# An antibody Fv against a putative Modestobacter dehydratase

The starting design is an antibody Fv, with a heavy chain (HC) and a light chain (LC), modelled against a putative pterin-4-alpha-carbinolamine dehydratase from Modestobacter, possibly just one domain of it.

Target: MARRILLNPDELSDALEELPEWAGDVHGIHRRVKGIDFRSAARCVTALADVAEELDHHPDVEISYGNLTVHLITHSVDGVTELDVEFARRADVHLDDAGETA

Starting design: VH: EVQLLESGGGLVQPGGSLRLSCAASGFTFDDSYMTWVRQAPGKGLEWVSSINDRGTFIYYADSVKGRFTISRDNSKNTLYLQMNSLRAEDTAVYYCAKDYIDDDGNDALDLWGRGTLVTVSS VL: DIQMTQSPSSLSASVGDRVTITCRASQSSSKYFNWYQQKPGKAPKLLIYAASSLQSGVPSRFSGSGSGTDFTLTISSLQPEDFATYYCQQILYQRYTFGQGTKLEIK

Predicted structure:
Amino acid sequence: MARRILLNPDELSDALEELPEWAGDVHGIHRRVKGIDFRSAARCVTALADVAEELDHHPDVEISYGNLTVHLITHSVDGVTELDVEFARRADVHLDDAGETA
Amino acid sequence: EVQLLESGGGLVQPGGSLRLSCAASGFTFDDSYMTWVRQAPGKGLEWVSSINDRGTFIYYADSVKGRFTISRDNSKNTLYLQMNSLRAEDTAVYYCAKDYIDDDGNDALDLWGRGTLVTVSS
Amino acid sequence: DIQMTQSPSSLSASVGDRVTITCRASQSSSKYFNWYQQKPGKAPKLLIYAASSLQSGVPSRFSGSGSGTDFTLTISSLQPEDFATYYCQQILYQRYTFGQGTKLEIK
């Protein structure tokens, strides 16, 4: 379905215009949810697992110090691709919800 | 029968607009990336624009960015190219093409329409 | 930007000859390298994708090879129906670039 072709900086910048909560560059993008307790973060990660199964694409996730951080990169090509951007788009639904409950 | 059929070409003045359509049949259109390629008379092939299956990733050649808009209507199995602010150098046969993406993520244009001619002339 | 240099720009050959067309890219794209055939008045047709993979329905006399920036299309025994213009094509990032074409004429 989606290509595993690297985005260049301009292509990534265009894609991120619709993703204001995500930051980073062609080497990886991330979003952090602050002020979230561990149980709520774990529930959010469970919801992200459904997205990962749908896309066959998996994030790197960090739960630490009242933060949930989701990192995206396509490891097989060592950079950001359409898969990472699509994951970010779908993940925002769940990350927005987690931020509201914190 | 698997095919792509372009329409909407014609003669237009510089600064004018045209909308090209490409009707797809015989394959699952909403699973496919689609691409426009043009060829000026007597010249080589030039990529114009590509769009993914859902219409959520769109790319343009620098020569058309800001003037052309690619879109698709998956309910009608139709690809579009809206061409605004046309210039003489946009004169070409415009081909609709289907991207084939293999399991390794390689991309090639494996199905082409017959093309539709756009002439931009005073 | 990507530049594609295709050689030769035109070529005359006899039926049965082995023909080689080369393409050099300014930047490496690894596997995102394709070859197309276009006959006069017709749309292009995919011959080779991923540098060396033969498209379904294409005769086995066509082959592709190469990696990095240097790629070759070979026709092992030229046939009369092979009169056409041949284009290489690279995809690097989300941008497609075609070579300028090689016109093959059959003597």

Numbering is sequential along each chain, not by an antibody scheme. Binder residues carry HC or LC; the others are the target's. Every structure and every effect of a substitution is computed, not measured.

The Fv spans the target's N-terminal loop and neighbouring helices. CDR-H1 and CDR-H3 meet R3, the light chain follows the loop through N8, and CDR-H2 lies against the helix bearing E82, V85, E86 and R89. Framework residue HC K65 forms a salt bridge with D14.

## Trial 1: HC T56D and HC F57L

In CDR-H2, HC T56 hydrogen-bonds to R89, and HC F57 packs against E82, V85, E86 and R89. With both substitutions, predicted binding falls far below that of the start. The variant has no reliable placement on the target, and this trial cannot separate the two effects.

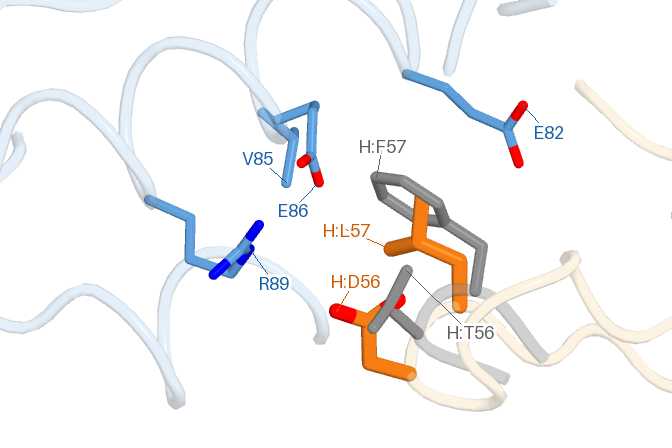
HC T56D and HC F57L near E82, V85, E86 and R89, with old side chains gray, new ones orange and target residues blue. Here and below, any dashes link polar atoms that lie close in one sampled model; the discussion ignores those that don't recur across predictions.

## Trial 2: LC Y93K

LC Y93, in CDR-L3, rests against L6, L7 and N8. Once lysine is introduced, the predicted interaction weakens sharply. No dependable complex emerges, perhaps because a flexible, charged chain replaces a broad ring poorly beside two leucines.

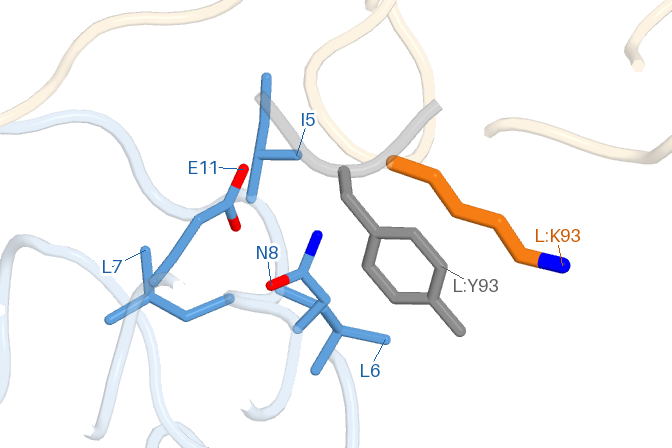
LC Y93K with I5, L6, L7, N8 and E11.

## Trial 3: HC F57L

Here HC F57, which covers the helix from E82 to R89, changes alone. The predicted effect is strongly unfavorable. The pose again becomes uncertain, so this substitution could by itself account for trial 1. Leucine is hydrophobic too, but probably lacks the reach and flat face needed here.

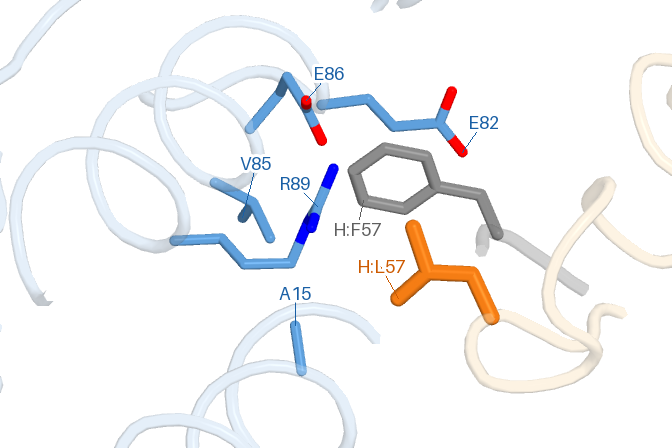
HC F57L with A15, E82, V85, E86 and R89.

## Trial 4: LC Y32R

LC Y32, in CDR-L1, packs on I5 and hydrogen-bonds to the R4 backbone. With arginine, the Fv is expected to bind less tightly. The I5 contact survives but the hydrogen bond goes, and a positive charge may be unwelcome near R3 and R4. The start remains the best design so far.

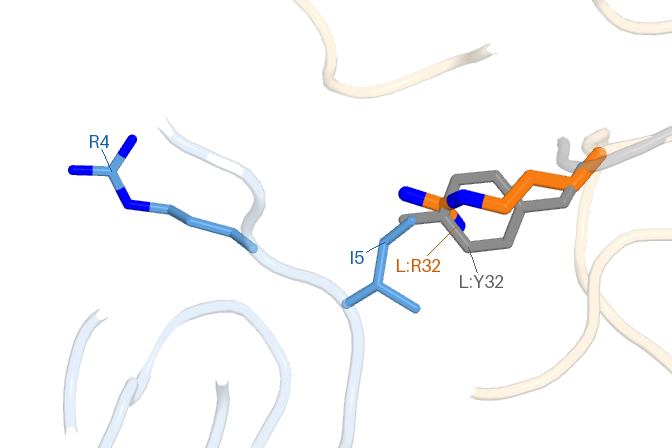
LC Y32R with R4 and I5.

## Trial 5: HC Y33F and HC G105D

HC Y33, in CDR-H1, packs on R3 and E82, hydrogen-bonding to E82 and the R3 backbone. HC G105, in CDR-H3, only grazes I5. With both substitutions, binding is expected to increase, and the pair is carried forward.

HC F33 gives up the hydrogen bonds and packs on M1 and R3, while HC D105 lies against R3 and hydrogen-bonds to the R4 backbone. HC D53 gains a bond to the M1 backbone and HC F57 reaches A2, although LC Y32 and LC Y96 lose hydrogen bonds. A closer hold on the N-terminus may explain the gain, but neither substitution can be credited alone.

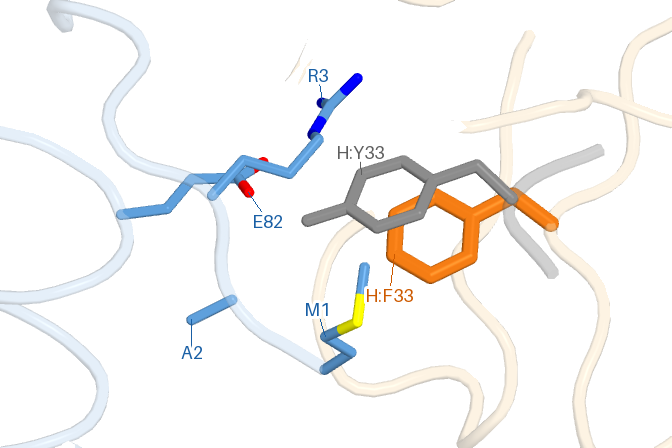
HC Y33F with M1, A2, R3 and E82.

## Trial 6: LC Q94H

LC Q94, in CDR-L3, packs on I5, E11 and E82. It hydrogen-bonds to R3, to the I5 and L6 backbone and, through its own backbone, to E11. Histidine strengthens the predicted interaction and joins the best design so far.

LC H94 drops the bonds to R3 and I5, but adds packing on L7 and a hydrogen bond to E82. HC D105 trades its R4 bond for a salt bridge and backbone hydrogen bond with R3. A polar ring seems to suit this junction of hydrophobic loop residues and acidic helix residues.

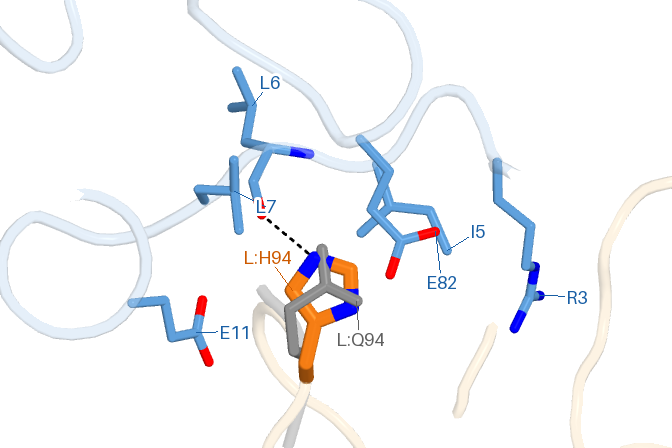
LC Q94H with R3, I5, L6, L7, E11 and E82.

## Trial 7: HC F33Y and HC F57K

HC F33 rests on R3, and HC F57 covers A2 and the helix from E82 to R89. The prediction for the pair is strongly unfavorable, leaving no trustworthy pose. The starting design accommodated HC Y33, so the lysine is the likelier cause, though it is not isolated here.

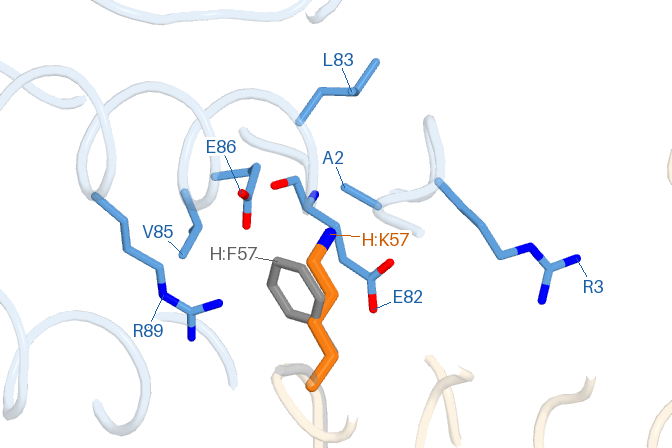
HC F57K, with the variant laid onto the earlier design's pose, near A2, E82, V85, E86 and R89.

## Trial 8: HC D53S

HC D53, in CDR-H2, packs on M1 and hydrogen-bonds to its backbone. With serine, the Fv is expected to bind much less tightly. HC S53 hardly reaches M1, HC F57 leaves A2, and HC D105 loses its bonds to R3, although HC R54 regains a salt bridge with E86. The aspartate may hold the whole N-terminal stretch in position.

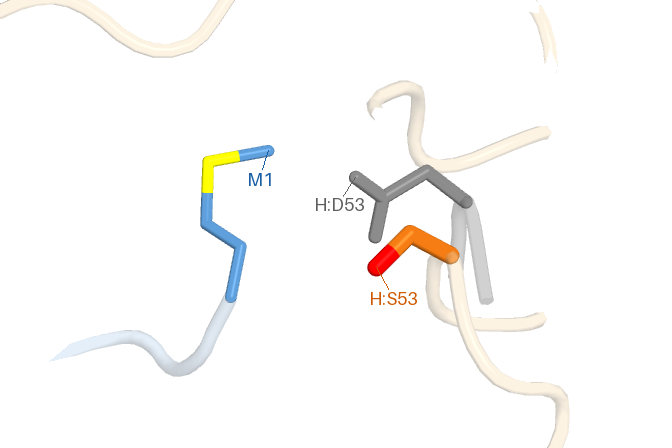
HC D53S beside M1.

## Trial 9: LC H94N

LC H94 packs among I5, L7, E11 and E82, with hydrogen bonds to L6, E11 and E82. With asparagine, binding is expected to fall far below the best design so far. LC N94 hydrogen-bonds to R3, E11 and the L6 backbone, but packs only on E11, and HC D105 loses its bonds to R3. Hydrogen bonding alone apparently cannot replace a ring that fills the site.

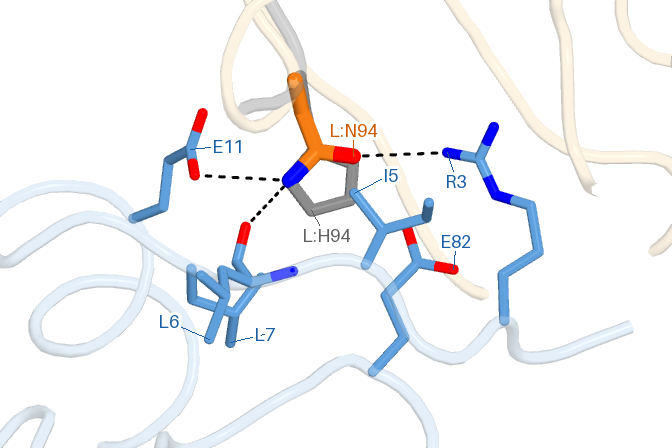
LC H94N with R3, I5, L6, L7, E11 and E82.

## Trial 10: HC F33V and HC D105Y

Both original residues meet R3, HC F33 by packing and HC D105 by a salt bridge and backbone hydrogen bond. Once the pair is introduced, the modelled interaction weakens greatly. HC V33 still touches R3, but HC Y105 packs on and hydrogen-bonds to R4 instead, and LC H94 loses its L6 bond. The missing charge pair, the smaller side chain at HC 33, or both could be responsible.

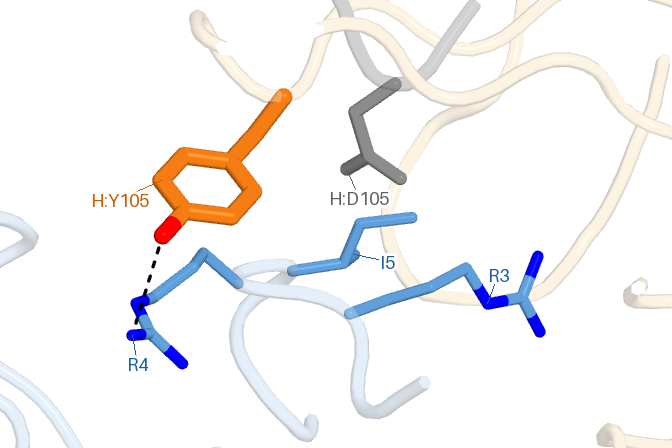
HC D105Y with R3, R4 and I5.

## Trial 11: HC D53A

Alanine replaces HC D53, the partner of the M1 backbone. The computed effect is strongly unfavorable, and the complex cannot be placed reliably. A methyl group accepts no hydrogen bond, which fits an anchoring role for the aspartate.

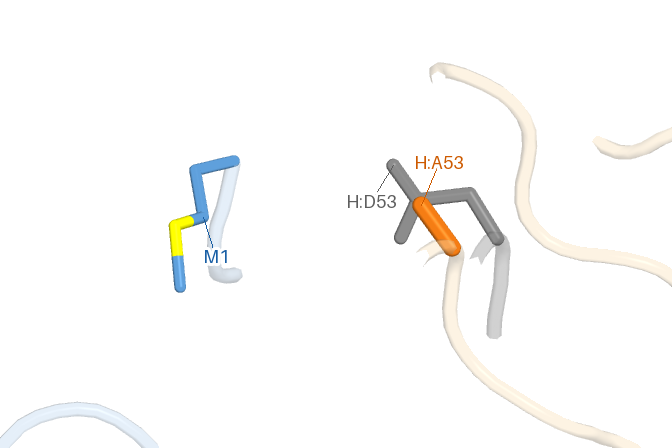
HC D53A beside M1.

## Trial 12: HC R54D

HC R54, in CDR-H2, began paired with E86 and close to R90, but has no consistent target contact in the best design so far. With aspartate, the Fv is expected to bind more tightly, and the substitution is kept. HC D54 merely brushes M1, so contacts do not explain the gain. A negative charge may better suit the nearby N-terminal amino group or R90.

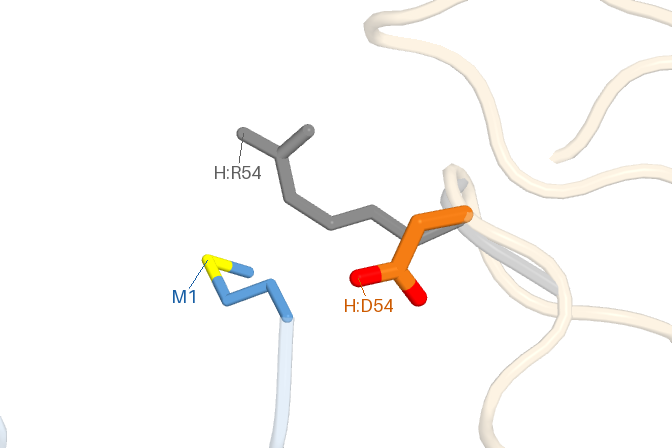
HC R54D beside M1.

## Trial 13: HC D53M

Methionine replaces HC D53, which still packs on M1 and bonds to its backbone. Binding is expected to decrease steeply relative to the best design so far. HC M53 keeps the packing but not the hydrogen bond. HC N52 and HC F33 also lose M1 contacts, and HC D105 its R3 salt bridge. Together with serine and alanine, this suggests the carboxylate matters more than bulk.

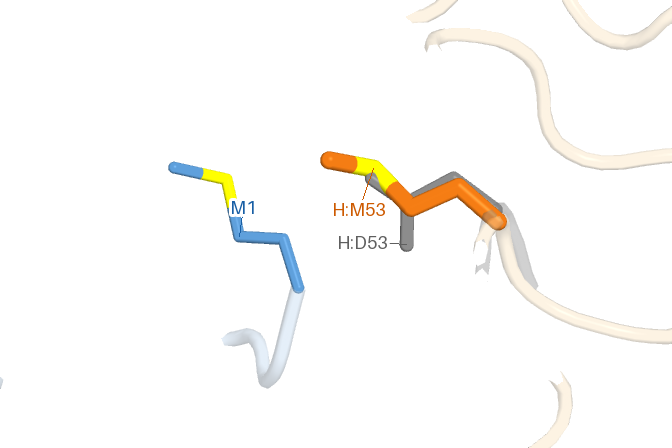
HC D53M beside M1.

## Trial 14: HC F57K

HC F57, lying across A2, E82, V85, E86 and R89, now becomes lysine with no accompanying substitution. The predicted interaction weakens drastically, and no credible pose remains. Lysine could in principle pair with the glutamates, but, as with leucine, losing the aromatic face appears decisive.

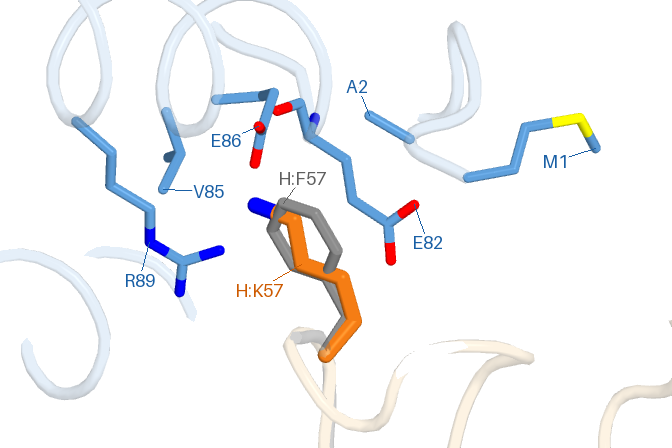
HC F57K, with the variant laid onto the earlier design's pose, near M1, A2, E82, V85, E86 and R89.

## Trial 15: LC H94S

LC H94 packs on I5, L7, E11 and E82 and hydrogen-bonds to both loop and helices. For serine, the prediction is strongly unfavorable. LC S94 only skims R3, I5, E11 and E82, while LC Y93 loses L7 and HC D105 its R3 salt bridge. Like asparagine, serine is probably too small to span the site.

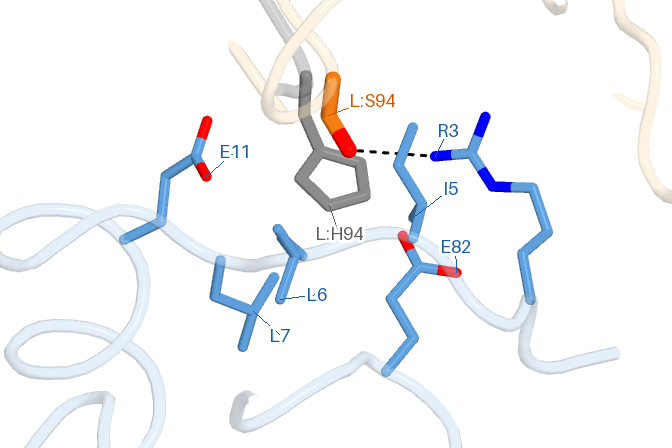
LC H94S with R3, I5, L6, L7, E11 and E82.

## The final design

The best design overall comes from trial 12 and carries HC Y33F, HC R54D, HC G105D and LC Q94H. Its interface is confidently modelled, and its predicted binding is far better than the start's.

Final design: VH: EVQLLESGGGLVQPGGSLRLSCAASGFTFDDSFMTWVRQAPGKGLEWVSSINDDGTFIYYADSVKGRFTISRDNSKNTLYLQMNSLRAEDTAVYYCAKDYIDDDDNDALDLWGRGTLVTVSS VL: DIQMTQSPSSLSASVGDRVTITCRASQSSSKYFNWYQQKPGKAPKLLIYAASSLQSGVPSRFSGSGSGTDFTLTISSLQPEDFATYYCQQILYHRYTFGQGTKLEIK

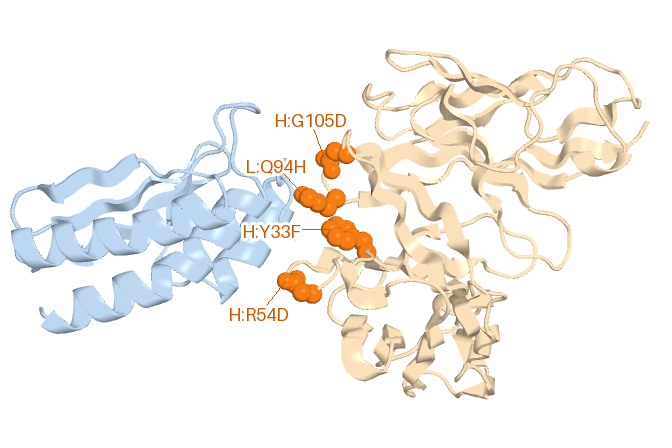
The whole final complex, with the target pale blue, the binder pale orange and side chains that differ from the start as orange spheres.

## What this target wants from a binder

The predictions favor acidic residues around the target's basic N-terminal stretch. HC D53 holds the M1 backbone alongside HC N52, and aspartate is preferred to arginine at HC 54. HC D105 and HC D107 pair with R3, while HC F33 and HC I101 pack against it. The individual contributions of HC F33 and HC D105 remain unresolved.

They also favor rings at three positions: phenylalanine at HC 57 over the E82 to R89 helix, tyrosine at LC 93 along L6 to N8, and histidine at LC 94 between I5, L7, E11 and E82.

The predictions argue against removing the carboxylate at HC 53, shrinking the side chain at HC 57 or LC 94, and putting lysine or arginine in place of the rings at HC 57, LC 93 or LC 32.